Scientist: The target is bacterial CRISPR-associated endonuclease Cas1: MIKRIVEVSQAGTFLSVKLGQLVVRRDGQAVGQVPCEDIGVLLVDHTGVTYTHSVLTTLLEHGAAVVICNGQHHPAGMLMPMEGNSVQT

The starting antibody Fv, numbered sequentially along each chain, is: VH: QVQLQESGPGLVKPSQTLSLTCTVSGYSITSGSVWNWIRQHPGKGLEWIGYITYSGRTYYNPSLKSRVTISRDTSKNQFSLKLSSVTAADTAVYYCARVEGLTIYWGQGTLVTVSS VL: DVVMTQSPLSLPVTLGQPASISCRSSQSLSGLFGGNSFEWFQQRPGQSPRLLIYGVSRRASGVPDRFSGSGSGTDFTLKISRVEAEDVGVYYCYQNAFSPETFGQGTKLEIK

Backbone model:
Amino acid sequence: MIKRIVEVSQAGTFLSVKLGQLVVRRDGQAVGQVPCEDIGVLLVDHTGVTYTHSVLTTLLEHGAAVVICNGQHHPAGMLMPMEGNSVQT
Amino acid sequence: QVQLQESGPGLVKPSQTLSLTCTVSGYSITSGSVWNWIRQHPGKGLEWIGYITYSGRTYYNPSLKSRVTISRDTSKNQFSLKLSSVTAADTAVYYCARVEGLTIYWGQGTLVTVSS
Amino acid sequence: DVVMTQSPLSLPVTLGQPASISCRSSQSLSGLFGGNSFEWFQQRPGQSPRLLIYGVSRRASGVPDRFSGSGSGTDFTLKISRVEAEDVGVYYCYQNAFSPETFGQGTKLEIK
């Protein structure tokens, strides 16, 4: 499996998770979706991007990292999984 | 158009394993998407059970305490649910589903009753 | 888990009259970094559920403007300004702000 870097850099973007897919909305409409398992890194590069708590927990549980950039477009921090990929029973 | 159809026994005895299959047509389950099981309890509403991804990885609702196994048969374009040690509380209409954008595409649903 | 509690559970309405359905979540859906991730689904008799309202107040494609959603935090409302015969069914609230995703128990709307 190939893990992707998903970059979100536009103001007014809202991220949520629906049944295992990251849903990207702008101006209230879905503009894209990505299976959470495909994401190796979510790069949030705009202070106007919003997201739910479930985006963070779901991506971390799928083994993804989340990188948050500051207003100068520089990485300010990263959320890392406590465990790697898993197959739940 | 993508269609999902549930199949399996409508009656399961307590303590046995509930086993259902979703047959997908119009889209290969290995080409993309996330393939979900959701159930609808009488008088309680909907509960997400878990999913299997197009690459075959599984993720489950923690509240079902490892009683759930989701698997697939790619040669038949099917994915399946097994729920072990069932009780009357597991009586529900079971749906398979996928998401595209904001839309959930549901199967027809199949009632499973857990009764002696 | 976030518990979604609907009221009323049964809603008989006269054709052409308004209807209102409430949903309360057991914790705020506002979150630290995002807006409300709250939706309404409609399930007509004999059909699977369909998305009606997303993002608290935005109508899904093809949903008539007589449907409106409002609310924030823990309290949310679906309103139908003028009930039509096709609106009969069960309405569910839903949250995907927290994992696992959870639904309300449903409100059955009937024409009396």

The structures and outcomes we discuss are computed rather than measured, so real binding may differ.

In the first step, VL Phe33, which rests against target Tyr51, becomes Gly. How does binding shift, if at all?

Colleague: It isn't predicted to shift, so the starting design remains the current lead. Gly only grazes target Thr50, which suggests the ring adds little overall.

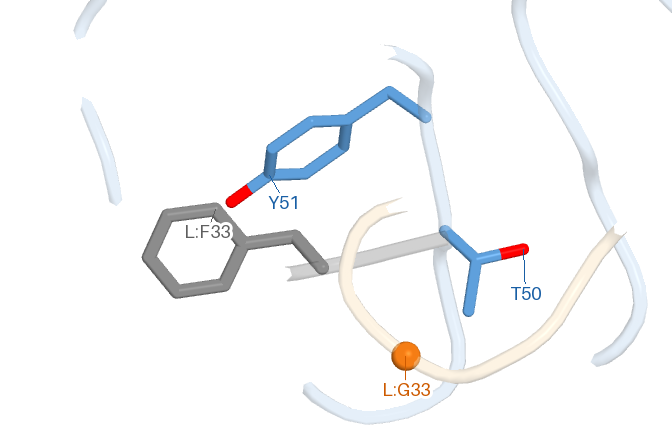
VL Phe33 to Gly near target Thr50 and Tyr51, with the old side chain gray, the new one orange and target residues blue. In every panel, a dashed line is a polar contact in that particular model; the text follows the consensus of the predictions, so the two can differ.

Scientist: VH Tyr59 lies against target His62, VL Tyr94 meets target Lys18, and VL Ser37 brushes target Phe14, Ser16 and Thr52. With VH Tyr59 to Thr, VL Ser37 to Ile and VL Tyr94 to Leu, would binding get stronger?

Colleague: No, it is predicted to weaken greatly, with no reliable placement on the target. Losing aromatic packing may contribute, but no single mutation can be blamed.

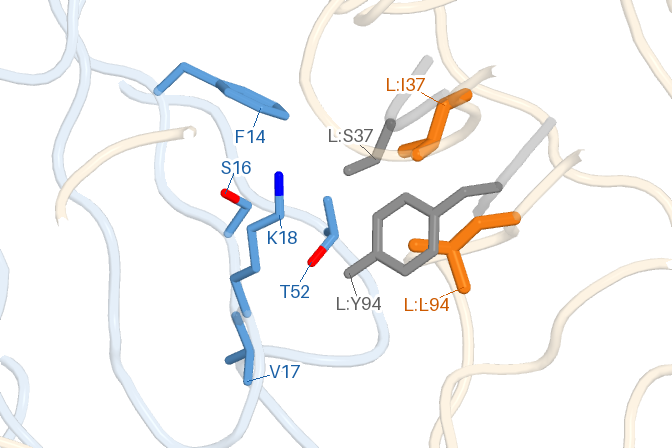
VL Ser37 to Ile and Tyr94 to Leu near target Phe14, Ser16, Lys18 and Thr52.

Scientist: VH Gly32 has no steady contact, and VL Asn36 skims target Phe14. VH Val99 touches target Lys18 and Leu19, and its backbone hydrogen-bonds to target Gln21. Are VH Gly32 to Arg, VH Val99 to Pro and VL Asn36 to Lys tolerated without loss of affinity?

Colleague: Yes, predicted affinity even improves, making this the current lead. In CDR-H1, Arg touches target Pro35 and forms a salt bridge with Asp38, despite the target's positive Arg4 nearby. Pro sits against target Leu19 and Gln21, keeping the backbone bond. Lys meets target Phe14, and its backbone bonds to target Arg25. The added charge pairing and packing may both help.

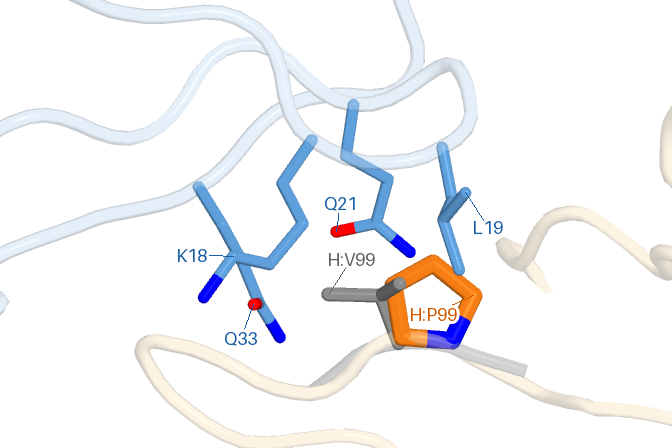
VH Val99 to Pro near target Lys18, Leu19, Gln21 and Gln33.

Scientist: VL Leu32, in CDR-L1, makes no lasting target contact. Is the antibody a worse binder after Leu32 to Ser?

Colleague: No, modelled binding is about the same, and the mutation isn't kept. Ser finds no partner either, which may explain why, though neighboring VL Phe33 loses its packing with target Thr52.

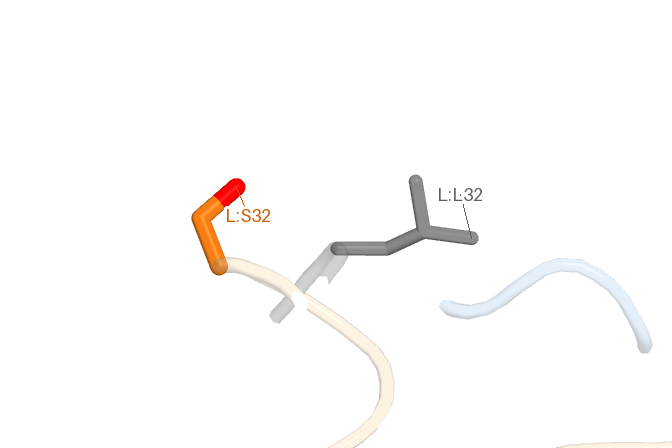
VL Leu32 to Ser, with the old binder overlaid on the new pose and no target residue close enough to draw.

Scientist: VH Asn36 touches target Leu19 and hydrogen-bonds to its backbone. VH Tyr51 covers target Leu19 and Gly20 and bonds to His62. VH Arg57 pairs with target Glu37, touching Met1 and lying near Lys3. Tell me whether VH Asn36 to Asp, Tyr51 to Pro and Arg57 to Phe affect binding.

Colleague: They seem to: predicted binding falls sharply, leaving no dependable complex. Burying a charge, putting proline in a strand and removing a salt bridge could each hurt.

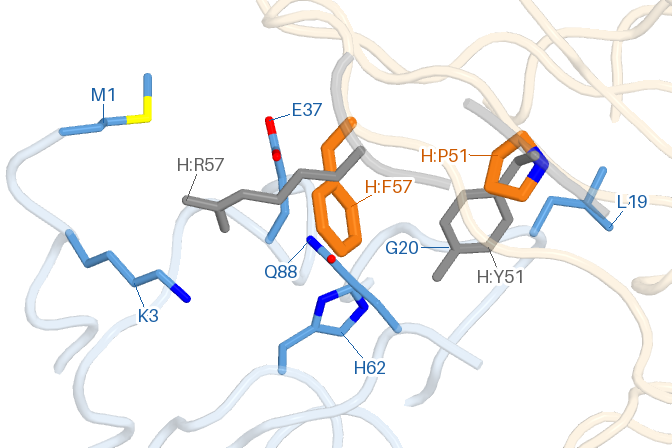
VH Arg57 to Phe and Tyr51 to Pro near target Met1, Leu19, Glu37 and His62.

Scientist: VH Glu100 hydrogen-bonds to target Gln33. VL Asn96 bonds to the target's Val17 backbone and, through its own backbone, to Ser54. VL Ser99 brushes target Ser54, Thr57 and Thr58. Can I order VH Glu100 to Thr with VL Asn96 to Asp and Ser99 to Gly without losing binding?

Colleague: No, binding is expected to drop. Asp gains a salt bridge to target Lys18, as does VL Glu39 to target Arg25, but Thr and Gly make only glancing contact. The bonds from VH Glu100 to target Gln33 and VL Asn96 to target Val17 disappear. VH Leu102 also loses its bond to target Lys18, and VL Lys36 releases target Phe14 and Arg25. The new charge pairs apparently cannot compensate.

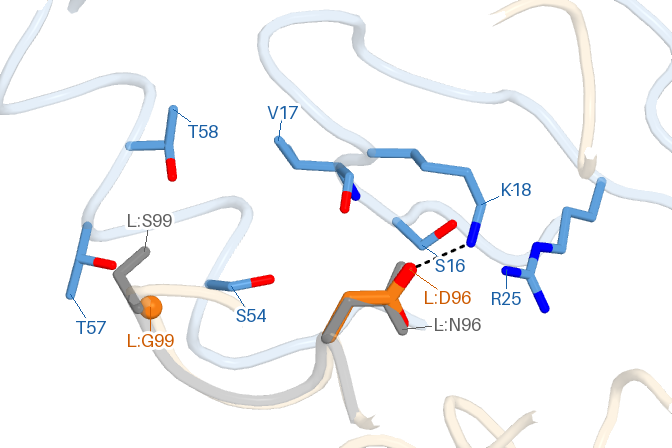
VL Asn96 to Asp and Ser99 to Gly near target Val17, Lys18, Ser54 and Thr57.

Scientist: VH Ser55 hydrogen-bonds to target Glu37, VH Pro99 meets target Leu19 and Gln21, and VL Asn96 holds target Val17 and Ser54. How does binding shift with VH Ser55 to Thr, VH Pro99 to Leu and VL Asn96 to Lys?

Colleague: Steeply downward in the prediction, with the binding geometry uncertain. The new Lys might repel target Lys18, though this step doesn't isolate it.

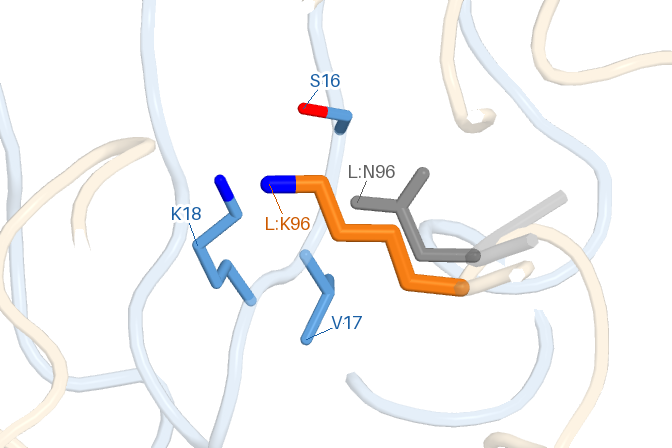
VL Asn96 to Lys, overlaid on the earlier pose, near target Ser16, Val17 and Lys18.

Scientist: Back to VH Asn36, which bonds to the backbone of target Leu19. With Asn36 to Ile alone, would binding get stronger?

Colleague: No, it is computed to be far weaker, and no convincing pose emerges. Ile's side chain cannot hydrogen-bond, so this spot probably needs a polar partner for the target backbone, even beside a hydrophobic leucine.

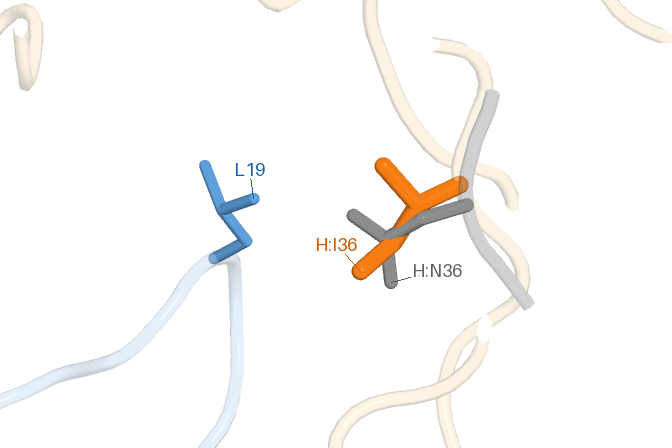
VH Asn36 to Ile beside target Leu19.

Scientist: VH Ile104, in CDR-H3, nestles against target Lys18 and Leu19. Is Ile104 to Trp tolerated?

Colleague: No, the predicted loss of affinity is large, and the antibody can't be placed with confidence. The indole is probably too bulky for that space.

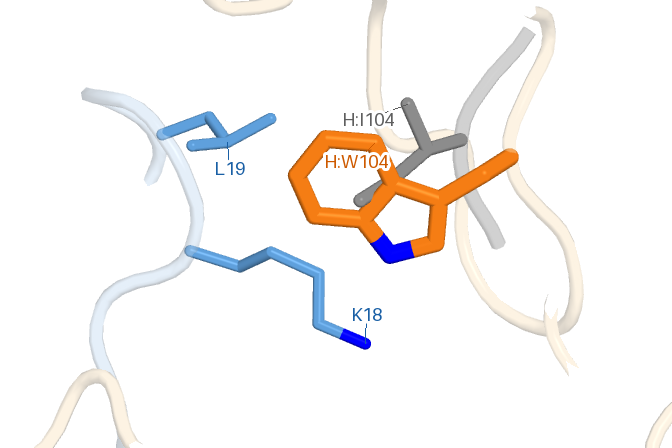
VH Ile104 to Trp, overlaid on the earlier pose, beside target Lys18 and Leu19.

Scientist: VH Gly56 has no steady contact, VL Ala97 bonds backbone to backbone with target Ser54, and VL Ser99 skims target Ser54, Thr57 and Thr58. Is binding worse after VH Gly56 to Gln, VL Ala97 to Thr and VL Ser99 to Thr?

Colleague: Yes, it is modelled as worse. Gln finds no partner, VL Thr97 adds a backbone bond to target His53, and VL Thr99 touches target Ser54 and bonds to Thr57. VL Gly35 also bonds to the target's Tyr51 backbone. However, VL Phe33 loses target Thr52, and VL Lys36 loses target Phe14 and Arg25. Disturbing CDR-L1 may outweigh the gains.

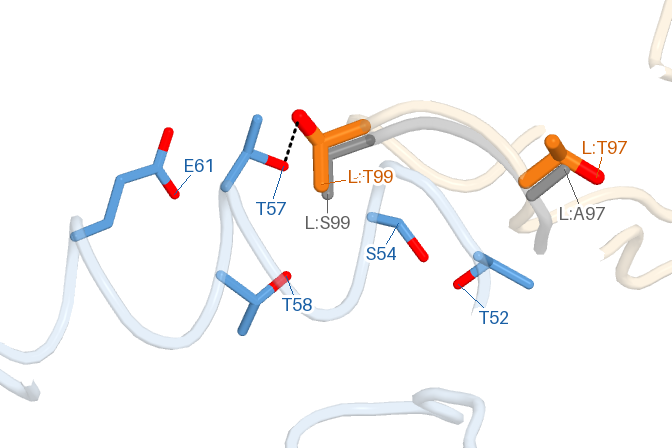
VL Ala97 to Thr and Ser99 to Thr near target Thr52, Ser54, Thr57 and Thr58.

Scientist: In the current lead, still the one from step three, VL Phe33 lies across target Thr50, Tyr51 and Thr52. Tell me whether Phe33 to Gly affects binding here.

Colleague: It seems to: predicted binding improves, and this becomes the current lead. Gly bonds backbone to backbone with target Tyr51, although VH Pro99 loses its bond to target Gln21. Flexibility may let the loop settle closer. The same mutation was neutral earlier, so its benefit appears to depend on step three's changes.

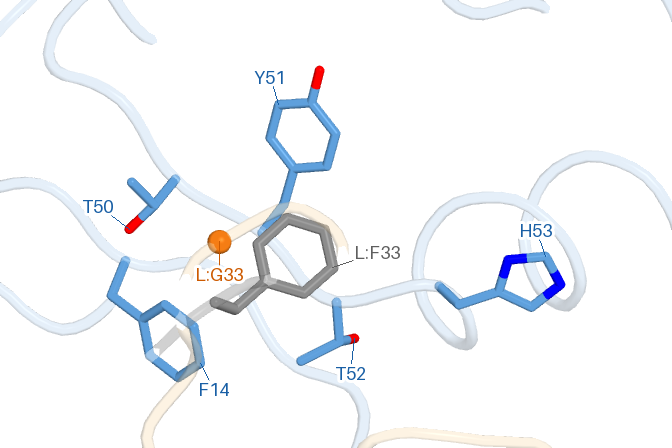
VL Phe33 to Gly near target Phe14, Thr50, Tyr51, Thr52 and His53.

Scientist: VH Tyr54 covers target Pro35, Glu37 and Asp38, hydrogen-bonding to the last. VH Pro99 touches target Leu19 and Gln21, and the VL Lys36 backbone bonds to target Arg25. Can I safely order VH Tyr54 to Ile, VH Pro99 to Glu and VL Lys36 to Ala?

Colleague: No, expected binding drops heavily, with no trustworthy pose. Ile lacks tyrosine's hydroxyl and Glu brings charge beside target Leu19, but their individual effects are unknown.

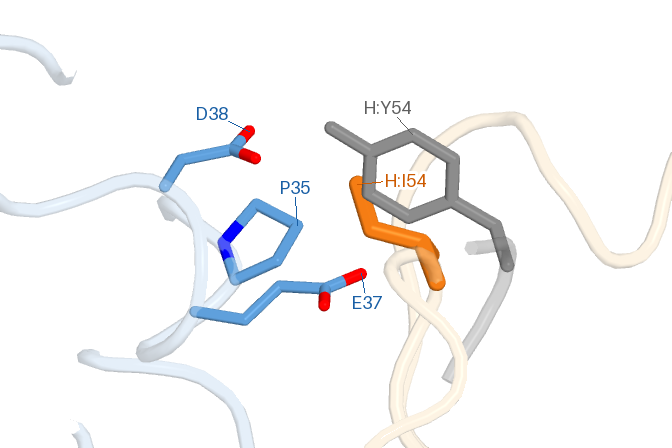
VH Tyr54 to Ile, overlaid on the earlier pose, near target Pro35, Glu37 and Asp38.

Scientist: VH Thr103 grazes target Lys18, VL Leu32 now touches target Tyr51, His53 and Leu56, and VL Phe98 rests on target His53. How does binding shift with VH Thr103 to Asp, VL Leu32 to Ser and VL Phe98 to Tyr?

Colleague: Upward in the prediction, so this is now the current lead. Asp still only grazes target Lys18, Tyr stays against target His53, and Ser hydrogen-bonds to that histidine's backbone. VH Pro99 regains its bond to target Gln21 and VL Ser99 bonds to target Thr57, while VL Lys36 loses its bond to target Arg25. Ser, neutral before, may benefit from a repositioned loop, though it can't be credited alone.

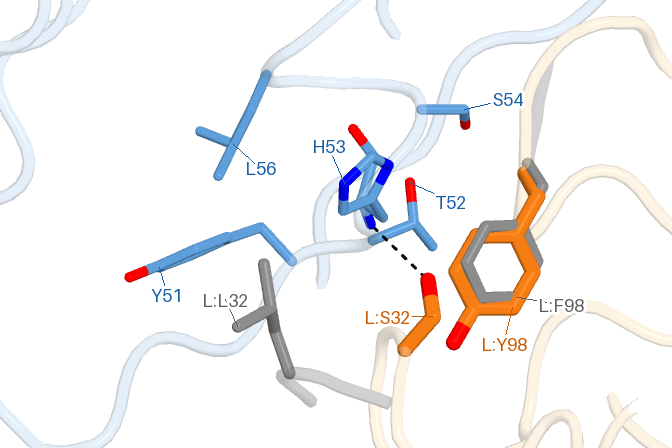
VL Leu32 to Ser and Phe98 to Tyr near target Tyr51, His53 and Leu56.

Scientist: VL Tyr94, in CDR-L3, lies against target Lys18. With Tyr94 to Thr, would binding get stronger?

Colleague: No, it is predicted to weaken. Thr scarcely reaches the lysine. VL Glu101 gains a salt bridge to target Lys18 but loses its bond to the Leu19 backbone. VH Leu102 trades target Ala30 for Val23 and loses its bond to Lys18. The ring probably helps position that lysine, which also fits the step that included Leu here.

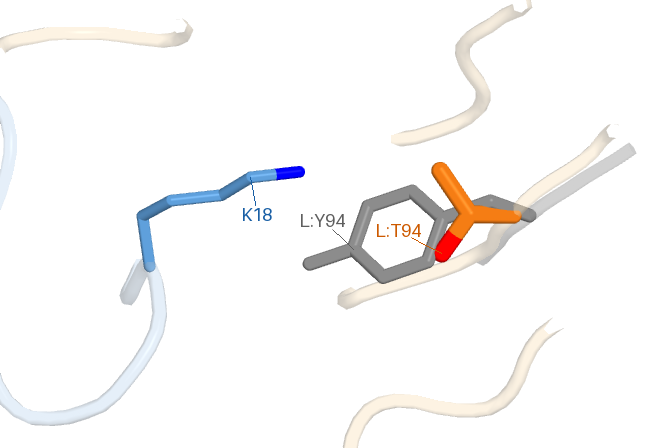
VL Tyr94 to Thr beside target Lys18.

Scientist: VH Thr53 touches and hydrogen-bonds to target Glu37, VH Tyr59 leans on target His62, and VL Phe38 has no steady contact. Are VH Thr53 to Ser, VH Tyr59 to Lys and VL Phe38 to Leu tolerated?

Colleague: Yes, with computed affinity about unchanged, so the current lead stays. Ser keeps the bond to target Glu37, Lys pairs with target Glu61, and Leu has no partner. Other CDR-H2 contacts with target Glu37 reshuffle, and VL Ser99 loses its bond to target Thr57. Gains and losses seem to cancel.

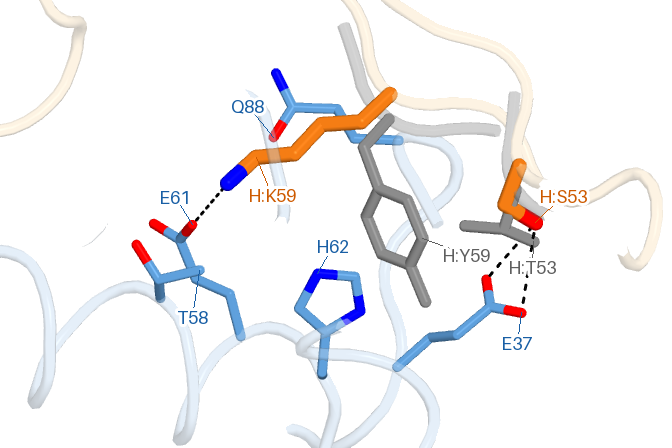
VH Tyr59 to Lys and Thr53 to Ser near target Glu37, Glu61 and His62.

Scientist: Is binding worse after VH Tyr59 to Lys alone, replacing the ring against target His62?

Colleague: No, it is predicted to be about the same, and the mutation isn't kept. The salt bridge to target Glu61 may simply offset the lost ring packing and VL Ser99's lost bonds to target Thr57 and Thr58.

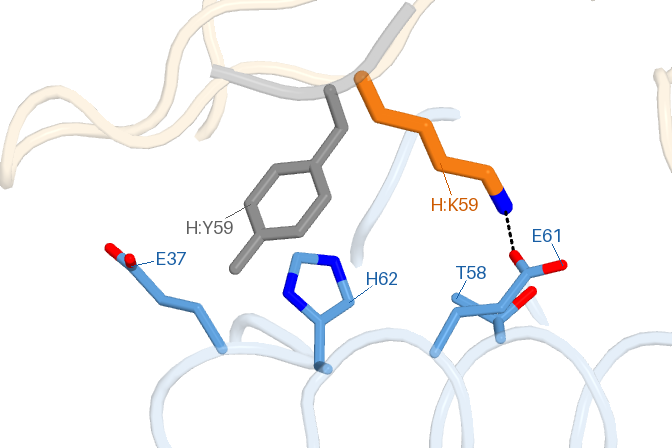
VH Tyr59 to Lys near target Glu37, Thr58, Glu61 and His62.

Scientist: Which design comes out best overall?

Colleague: The one carrying VH Gly32 to Arg, Val99 to Pro and Thr103 to Asp, with VL Leu32 to Ser, Phe33 to Gly, Asn36 to Lys and Phe98 to Tyr. Its interface is confidently modelled, and its predicted binding is far better than at the start.

Its sequence is: VH: QVQLQESGPGLVKPSQTLSLTCTVSGYSITSRSVWNWIRQHPGKGLEWIGYITYSGRTYYNPSLKSRVTISRDTSKNQFSLKLSSVTAADTAVYYCARPEGLDIYWGQGTLVTVSS VL: DVVMTQSPLSLPVTLGQPASISCRSSQSLSGSGGGKSFEWFQQRPGQSPRLLIYGVSRRASGVPDRFSGSGSGTDFTLKISRVEAEDVGVYYCYQNAYSPETFGQGTKLEIK

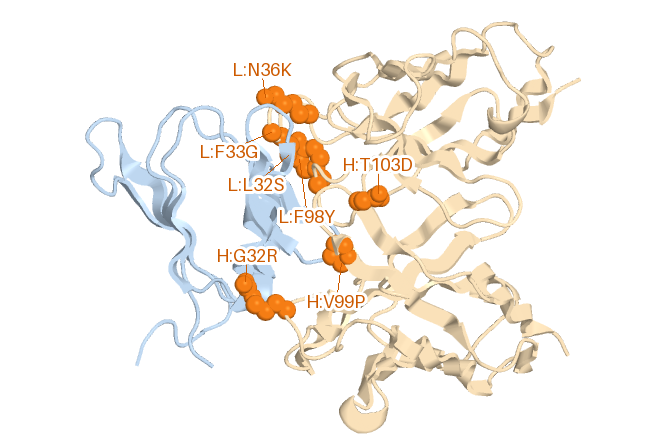
The whole final complex, with the target pale blue, the binder pale orange and side chains that differ from the start as orange spheres.

Scientist: What does this target want from a binder?

Colleague: The predictions favor a snug fit around target Lys18 and Leu19. That means a hydrogen-bonding amide at VH Asn36, a moderately sized hydrophobe at VH Ile104 and a ring at VL Tyr94, supported by packing from VH Tyr51 and a salt bridge from VL Glu39.

The target's acidic Glu37 and Asp38 appear to suit hydroxyls at VH positions 53 to 55 and a positive charge at VH 32. The backbone of target Tyr51 and His53 appears to suit small residues, VL Gly33 and Ser32, once the earlier mutations are in place. VH 59 accepts either Tyr or Lys.

The predictions argue against Ile at VH 36, extra bulk at VH 104 and a small residue at VL 94, and against trading established contacts for new salt bridges or hydrogen bonds on the assumption that those must help.